Biochemist: The site on this bacterial TM2 domain-containing protein mixes greasy helical side chains with polar groups and loop backbone. How does a minibinder cover the first without stranding the second?

The target reads: MSTVYILWIFGFTGAHRFYCGKPVSGTIYFFSLGIFGLGWLVDAFLVPKLYRDAPPFHSEGWVNRTLAWKFLTFLGIFGAHRMYLEKWLTGVLYLLTCGVFGLGYLYDFWTLDKQIIAANNFQWSGYLDRGGC

The starting binder reads: SPAAKAKKIAKLKAKVHALAKKVVKMLQADDDSPKAIKLTIKILKRLIKYAKKLIKESPDDPNTSFFGSYNLHMAEYFLKPALAQ

This is the structural model for those sequences.
């Protein structure tokens, strides 16, 4: 629950709603700056409901979901979340283009959980290939 | 007998390793068919069972115990979203 409140600090982007599995309302927040701030402020009181109603999420794997979402929310325009996921080329691209003019930033709000799952699968595969050290 | 126990632990480790490689490849294929999801869940549950058994059989070997614990953790990590589908 504390992670949802932390993401709400940048909640005018809809980050807390994306994290809780509400990408449509998150997208609306992204383009309307939290419905001119009012929806964002109201969401401060709705965080427990958003957390409770969220679909089941993955437990913490090798790649920390909480940290990845924090990087996306606060530093995502610079590509920090992609650098955390070891996607250095696209991370540098985001840094140089401000999240591909914001559109890559929004795209990553929709896709970050899939990227986390893929990164964890990749790390597990690498561990097994090294003989499980 | 210490030799028999070492052989059992090696056999369990090999089985955990084989199941883990199989399920990683299945997850990479990203097949959303109900048959594929059901098979993935079955293999993940089997991996969890053998990883737990490996951990129980190897309390004095920190490398083997870590191998079992890591594979157990990763299997549980991927089982949750598979069940949600």
């Amino acid at each position: 629950m504390s992670t949802v409140y932390i993401l709400w600090i940048f909640g005018f982007t809809g980050a807390h709603r994306f994290y809780c599995g509400k990408p449509v309302s998150g997208t609306i927040y992204f383009f309307s700056l939290g419905i001119f701030g009012l929806g964002w402020l109201v969401d401060a009181f709705l965080v427990p409901k958003l957390y409770r109603d969220a679909p089941p999420f993955h437990s913490e794997g090798w790649v920390n979901r909480t940290l990845a979402w924090k990087f996306l929310t606060f530093l995502g325009i610079f590509g920090a979340h992609r650098m955390y996921l070891e996607k250095w080329l696209t991370g540098v691209l985001y840094l140089l283009t401000c999240g591909v003019f914001g559109l890559g930033y929004l795209y990553d709000f929709w896709t970050l959980d899939k990227q986390i799952i893929a990164a964890n699968n990749f790390q597990w595969s690498g561990y097994l290939d090294r003989g499980g050290c | 007998s210490p030799a028999a126990k070492a052989k059992k632990i090696a056999k369990l480790k090999a089985k955990v390793h084989a199941l883990a490689k199989k399920v990683v490849k299945m997850l990479q294929a990203d097949d959303d068919s109900p048959k594929a999801i059901k098979l993935t869940i079955k293999i993940l549950k089997r991996l969890i069972k053998y990883a737990k058994k490996l951990i129980k059989e190897s309390p004095d070997d920190p490398n083997t115990s870590f191998f079992g614990s890591y594979n157990l953790h990763m299997a549980e990590y991927f089982l949750k979203p598979a069940l949600a589908q």

Structural biologist: All structures and outcomes here are computed, not measured. Initially, binder helices 1 and 3 flank target W124 and L128, and helix 3 continues to the target loop around H58. Each candidate is compared with its parent, the best design so far.

Biochemist: Is M74F a good idea for binding?

Structural biologist: A bad one, with a large predicted drop. M74 in helix 3 lies against target N120 and W124. The candidate has no reliable pose, leaving the cause unclear.

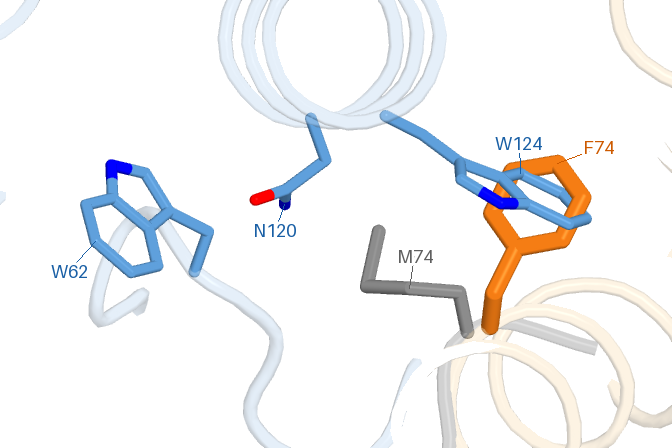
M74F overlaid on the parent's pose by target W62, N120 and W124, with the old side chain gray, the new orange and target residues blue. Dashes in these pictures mark polar contacts in a single prediction; the text counts only contacts that most of the models share.

Biochemist: Would F66V, H73N and M74W make the binder better?

Structural biologist: Probably not; it looks far worse. In helix 3, F66 meets target Y127 and H73 hydrogen-bonds to target E60's backbone. Shortening both while enlarging M74 leaves no credible complex and no single culprit.

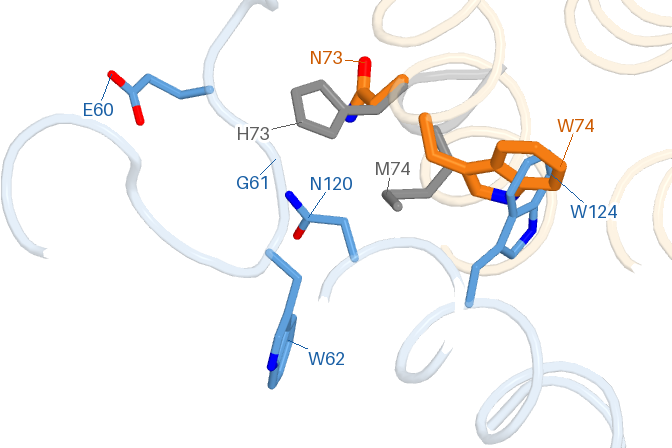
M74W and H73N overlaid on the parent's pose near target E60, W62 and W124.

Biochemist: Is Y70T likely to gain or lose affinity?

Structural biologist: Likely to gain, so it becomes the parent. The helix 3 tyrosine touches target W62, W124 and Y127; threonine keeps W62 and Y127. Perhaps a smaller side chain lets the helix settle among those rings.

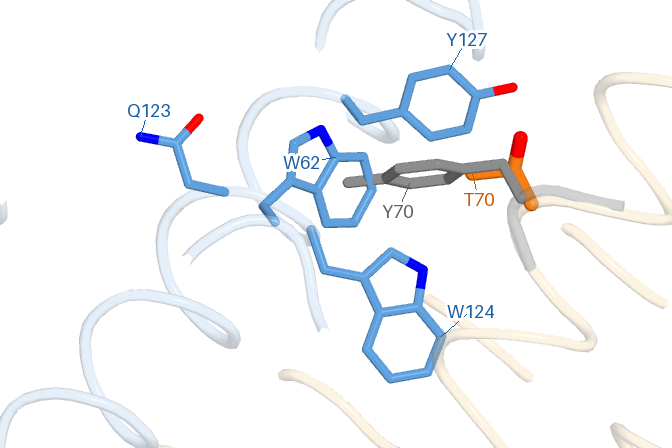
Y70T with target W62, Q123, W124 and Y127.

Biochemist: Do V23F, D30P and F78Y damage binding?

Structural biologist: They do, severely, in the prediction, and no dependable pose emerges. V23 in helix 1 and F78 in helix 3 contact target W124, so added bulk may crowd it. Proline also removes loop residue D30's salt bridge to target K114.

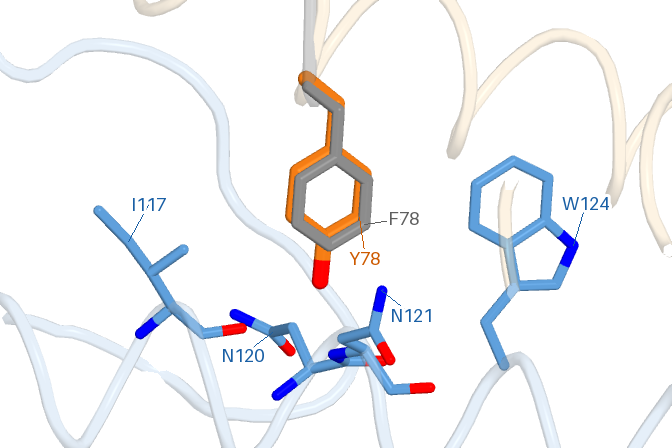
F78Y overlaid on the parent's pose by target I117, N120, N121 and W124.

Biochemist: K21N with T70I: good idea or bad?

Structural biologist: Bad; predicted binding plunges and the placement is uncertain. Asparagine may not reach target L128 as helix 1's K21 does, or isoleucine may fit poorly between target W62 and Y127.

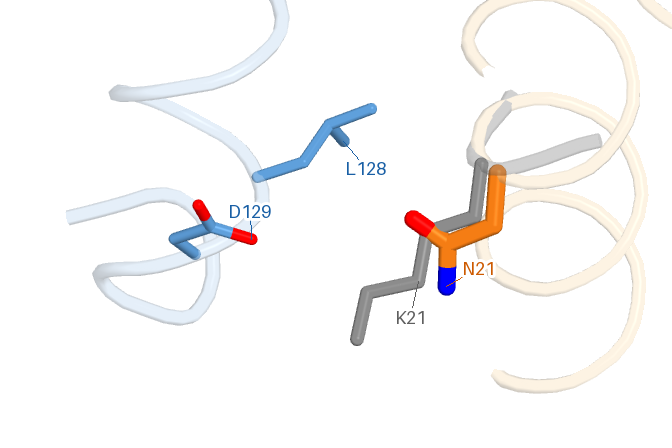
K21N overlaid on the parent's pose near target L128 and D129.

Biochemist: Would L47F, E76D and F78L help?

Structural biologist: Probably not; the candidate looks much worse, without a trustworthy pose. L47 in helix 2 touches target W124, while F78 spans target I117, N120, N121 and W124. Reshaping either could spoil that packing. E76 has no steady contact to lose.

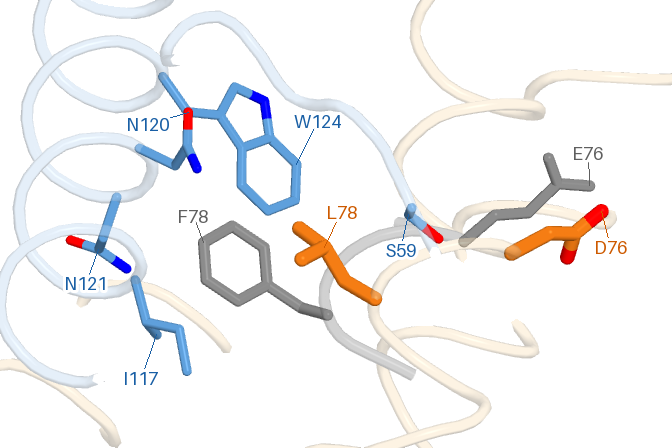
F78L and E76D overlaid on the parent's pose near target S59, I117 and W124.

Biochemist: Should M74F gain or lose affinity with T70 present?

Structural biologist: It is likely to lose. Methionine now touches target W62 as well as N120 and W124, but the phenylalanine candidate cannot be placed reliably, so contacts offer no explanation.

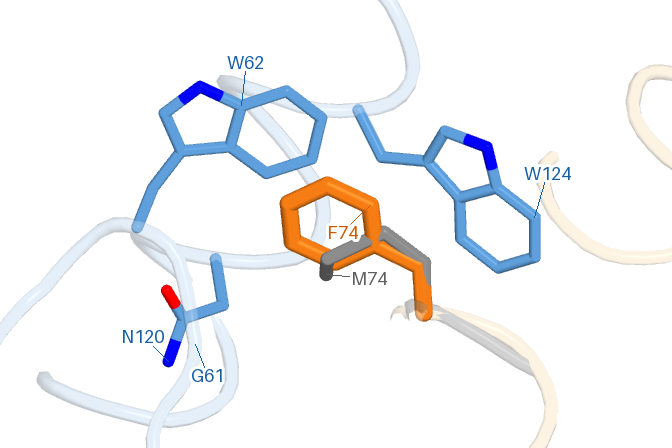
M74F overlaid on the parent's pose by target G61, W62, N120 and W124.

Biochemist: Do A20E and N71A harm binding?

Structural biologist: Yes, heavily, by prediction, with no convincing pose. A20 in helix 1 nestles against target W124 and L128, where a carboxylate would probably be buried. Alanine also removes the hydrogen bond from helix 3's N71 to W124.

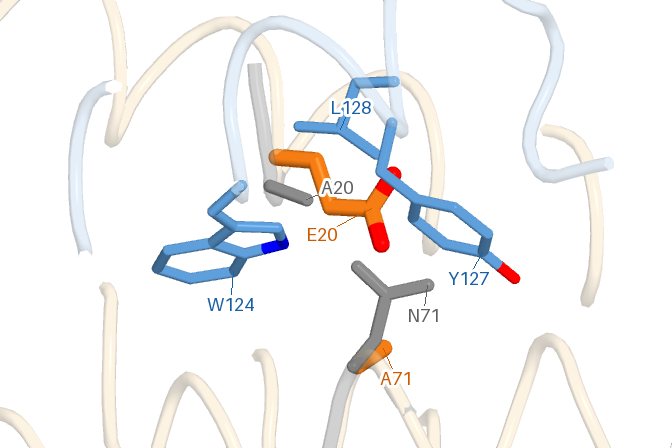
A20E and N71A overlaid on the parent's pose near target W124, Y127 and L128.

Biochemist: Are V23L and F66I a good idea?

Structural biologist: No, modelled affinity falls sharply and the pose is unresolved. Leucine may crowd target W124, and isoleucine gives up F66's ring against target Y127. Staying hydrophobic seems insufficient.

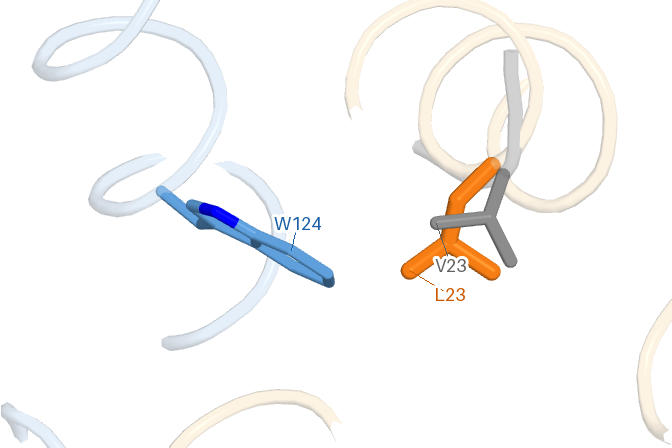
V23L overlaid on the parent's pose beside target W124.

Biochemist: Would L27Q, M74V and E76Y improve things?

Structural biologist: Probably not; they look far worse and yield no firm pose. L27 in helix 1 only grazes target N121, and E76 lacks a steady partner. Short, branched valine may underfill M74's space, though that replacement is not isolated.

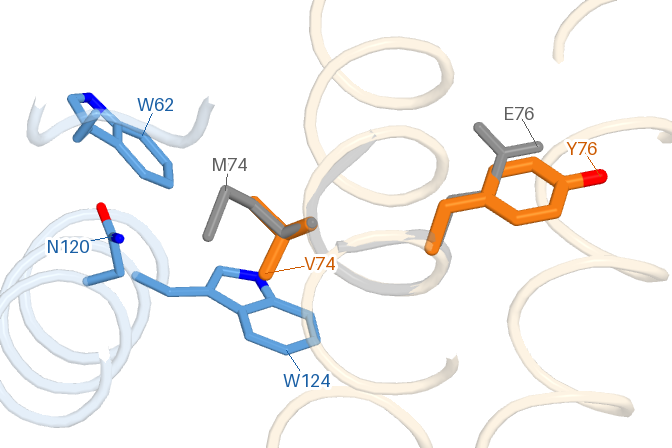
M74V and E76Y overlaid on the parent's pose near target W62, N120 and W124.

Biochemist: Gain or loss for K13R, M74N and K80D?

Structural biologist: A large expected loss, with the docking in doubt. K13 in helix 1 has no regular contact, and K80 in helix 3 just brushes target H58 and S59. I suspect polar asparagine suits M74's tryptophan neighbors poorly.

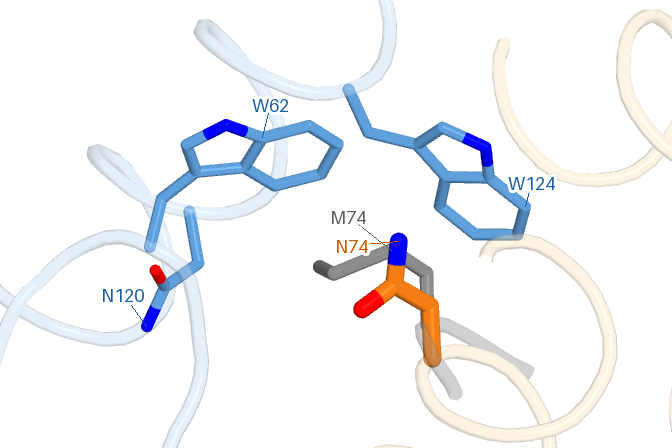
M74N overlaid on the parent's pose by target W62, N120 and W124.

Biochemist: Do K80E and P81Y damage binding?

Structural biologist: They don't; predicted binding improves greatly, and both carry forward. E80 rests on target F57 and hydrogen-bonds to S59 and the backbone of H58 and S59. Y81 covers target F57 and I117, where proline had no steady contact. Binder Y77 also gains F57, L27 meets target N121 and D32 pairs with target K114, although Q28 loses its bond to N121. Together they seem to secure the target loop.

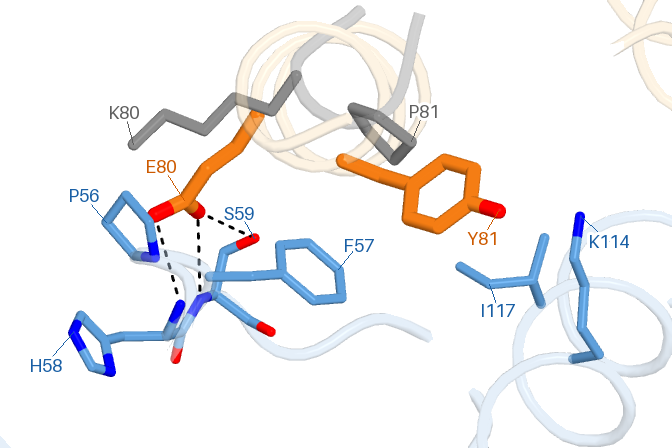
K80E and P81Y with target F57, H58, S59 and I117.

Biochemist: Y77M: good idea or bad?

Structural biologist: Bad; computed binding drops. This helix 3 tyrosine spans the target's loop and helix, hydrogen-bonding to N120. Methionine still touches target S59, E60 and N120, but loses that bond along with F57, G61 and I117. Ring and hydroxyl probably both contribute.

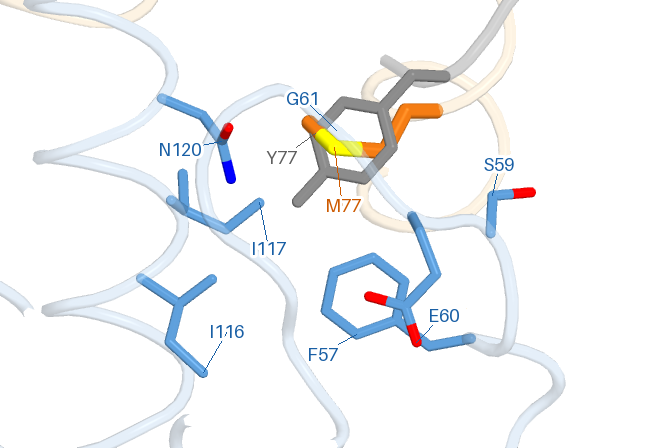
Y77M with target F57, S59, E60, G61, I117 and N120.

Biochemist: Would K13R, T64S and M74F make it better?

Structural biologist: Probably, yes, and this becomes the parent. R13 gains a hydrogen bond to target G131's backbone. F74 keeps target W62 and W124, trading N120 for Q123, while position 64 in helix 3 still lacks a steady contact. Binder F67 picks up target L128, and A84 target P56. Since M74F alone fares worse in earlier parents, its fit may depend on context, or its companions may supply the gain.

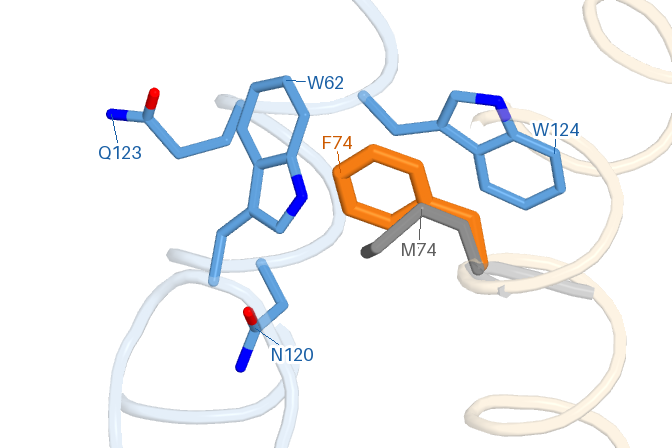
M74F with target W62, N120, Q123 and W124.

Biochemist: Are F74N and E80S likely to gain or lose affinity?

Structural biologist: Likely to lose a great deal. N74 retains only target W124. S80 still touches target F57 and bonds to S59, but the backbone hydrogen bonds vanish. Both side chains appear too short.

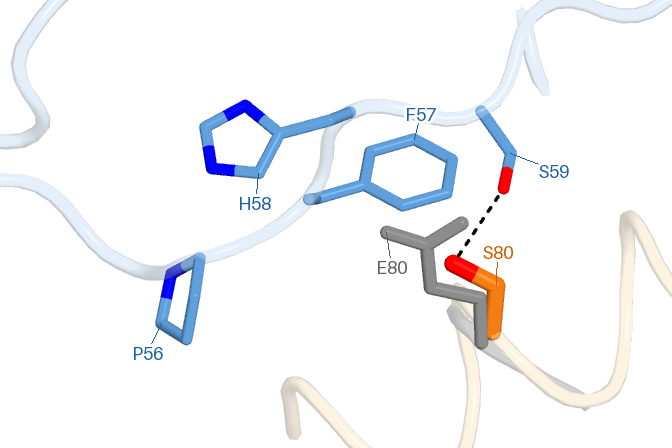
E80S with target P56, F57, H58 and S59.

Biochemist: Do K21L, L44F and E80R hurt binding?

Structural biologist: Badly, the prediction says, and no clear pose remains. Leucine removes K21's salt bridge to target D129, and arginine cannot accept hydrogen bonds from the loop as glutamate can. L44 in helix 2 only skims target W124, so its part is unclear.

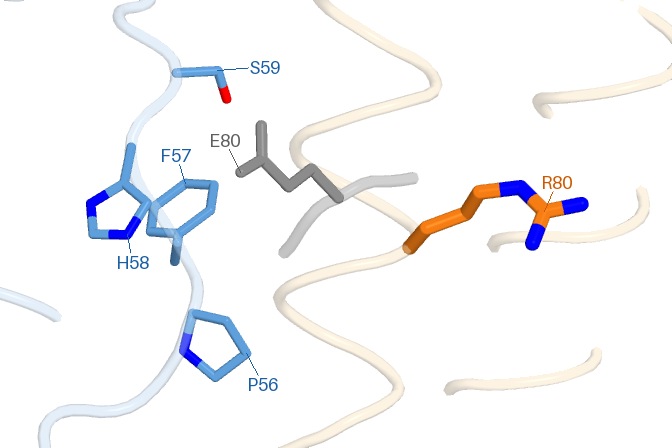
E80R overlaid on the parent's pose near target P56, F57, H58 and S59.

Biochemist: Is V23A a good idea or a bad one?

Structural biologist: Neither, really; predicted binding holds steady and the parent stays. Alanine still touches target W124, while binder L44 gains contact with W124 and H17 with target L128, perhaps compensating.

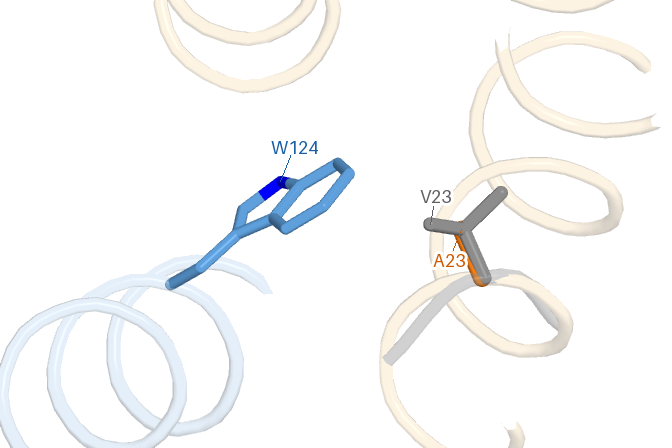
V23A beside target W124.

Biochemist: Which design comes out best?

Structural biologist: The one carrying K13R, T64S, Y70T, M74F, K80E and P81Y, predicted to bind far better than the start, with a confident interface.

Its sequence is: SPAAKAKKIAKLRAKVHALAKKVVKMLQADDDSPKAIKLTIKILKRLIKYAKKLIKESPDDPNSSFFGSTNLHFAEYFLEYALAQ

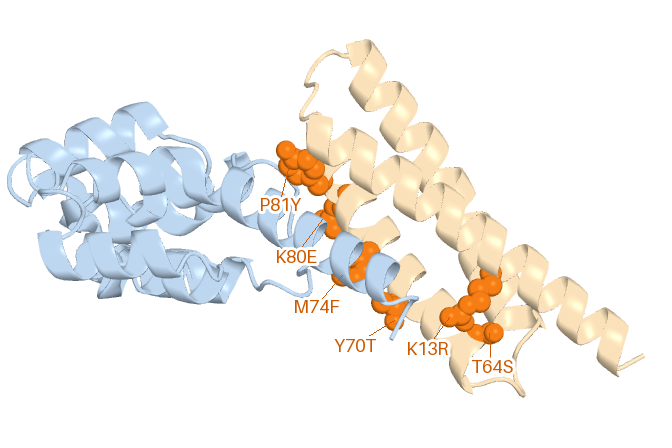
The final complex, target pale blue and binder pale orange, with side chains that differ from the start as orange spheres.

Biochemist: What does this target want from a binder?

Structural biologist: The predictions favor a close hydrophobic fit around target W124: small residues at binder positions 20 and 23, plus V24, L47 and F78, with N71 supplying a hydrogen bond. Beside target Y127, they favor aromatic F66 and F67 and compact T70. Position 74 suits methionine or, in the final setting, phenylalanine.

At the target loop, they favor rings at 77 and 81 against F57, and glutamate at 80 to reach the backbone. Around the rim, binder R13 and H17 bond to target backbone, while K21 and D30 pair with target D129 and K114.

They disfavor losing Y77 and, on evidence from combined replacements only, charge at 20, bulk at 23, asparagine at 74, and short or positive side chains at 80.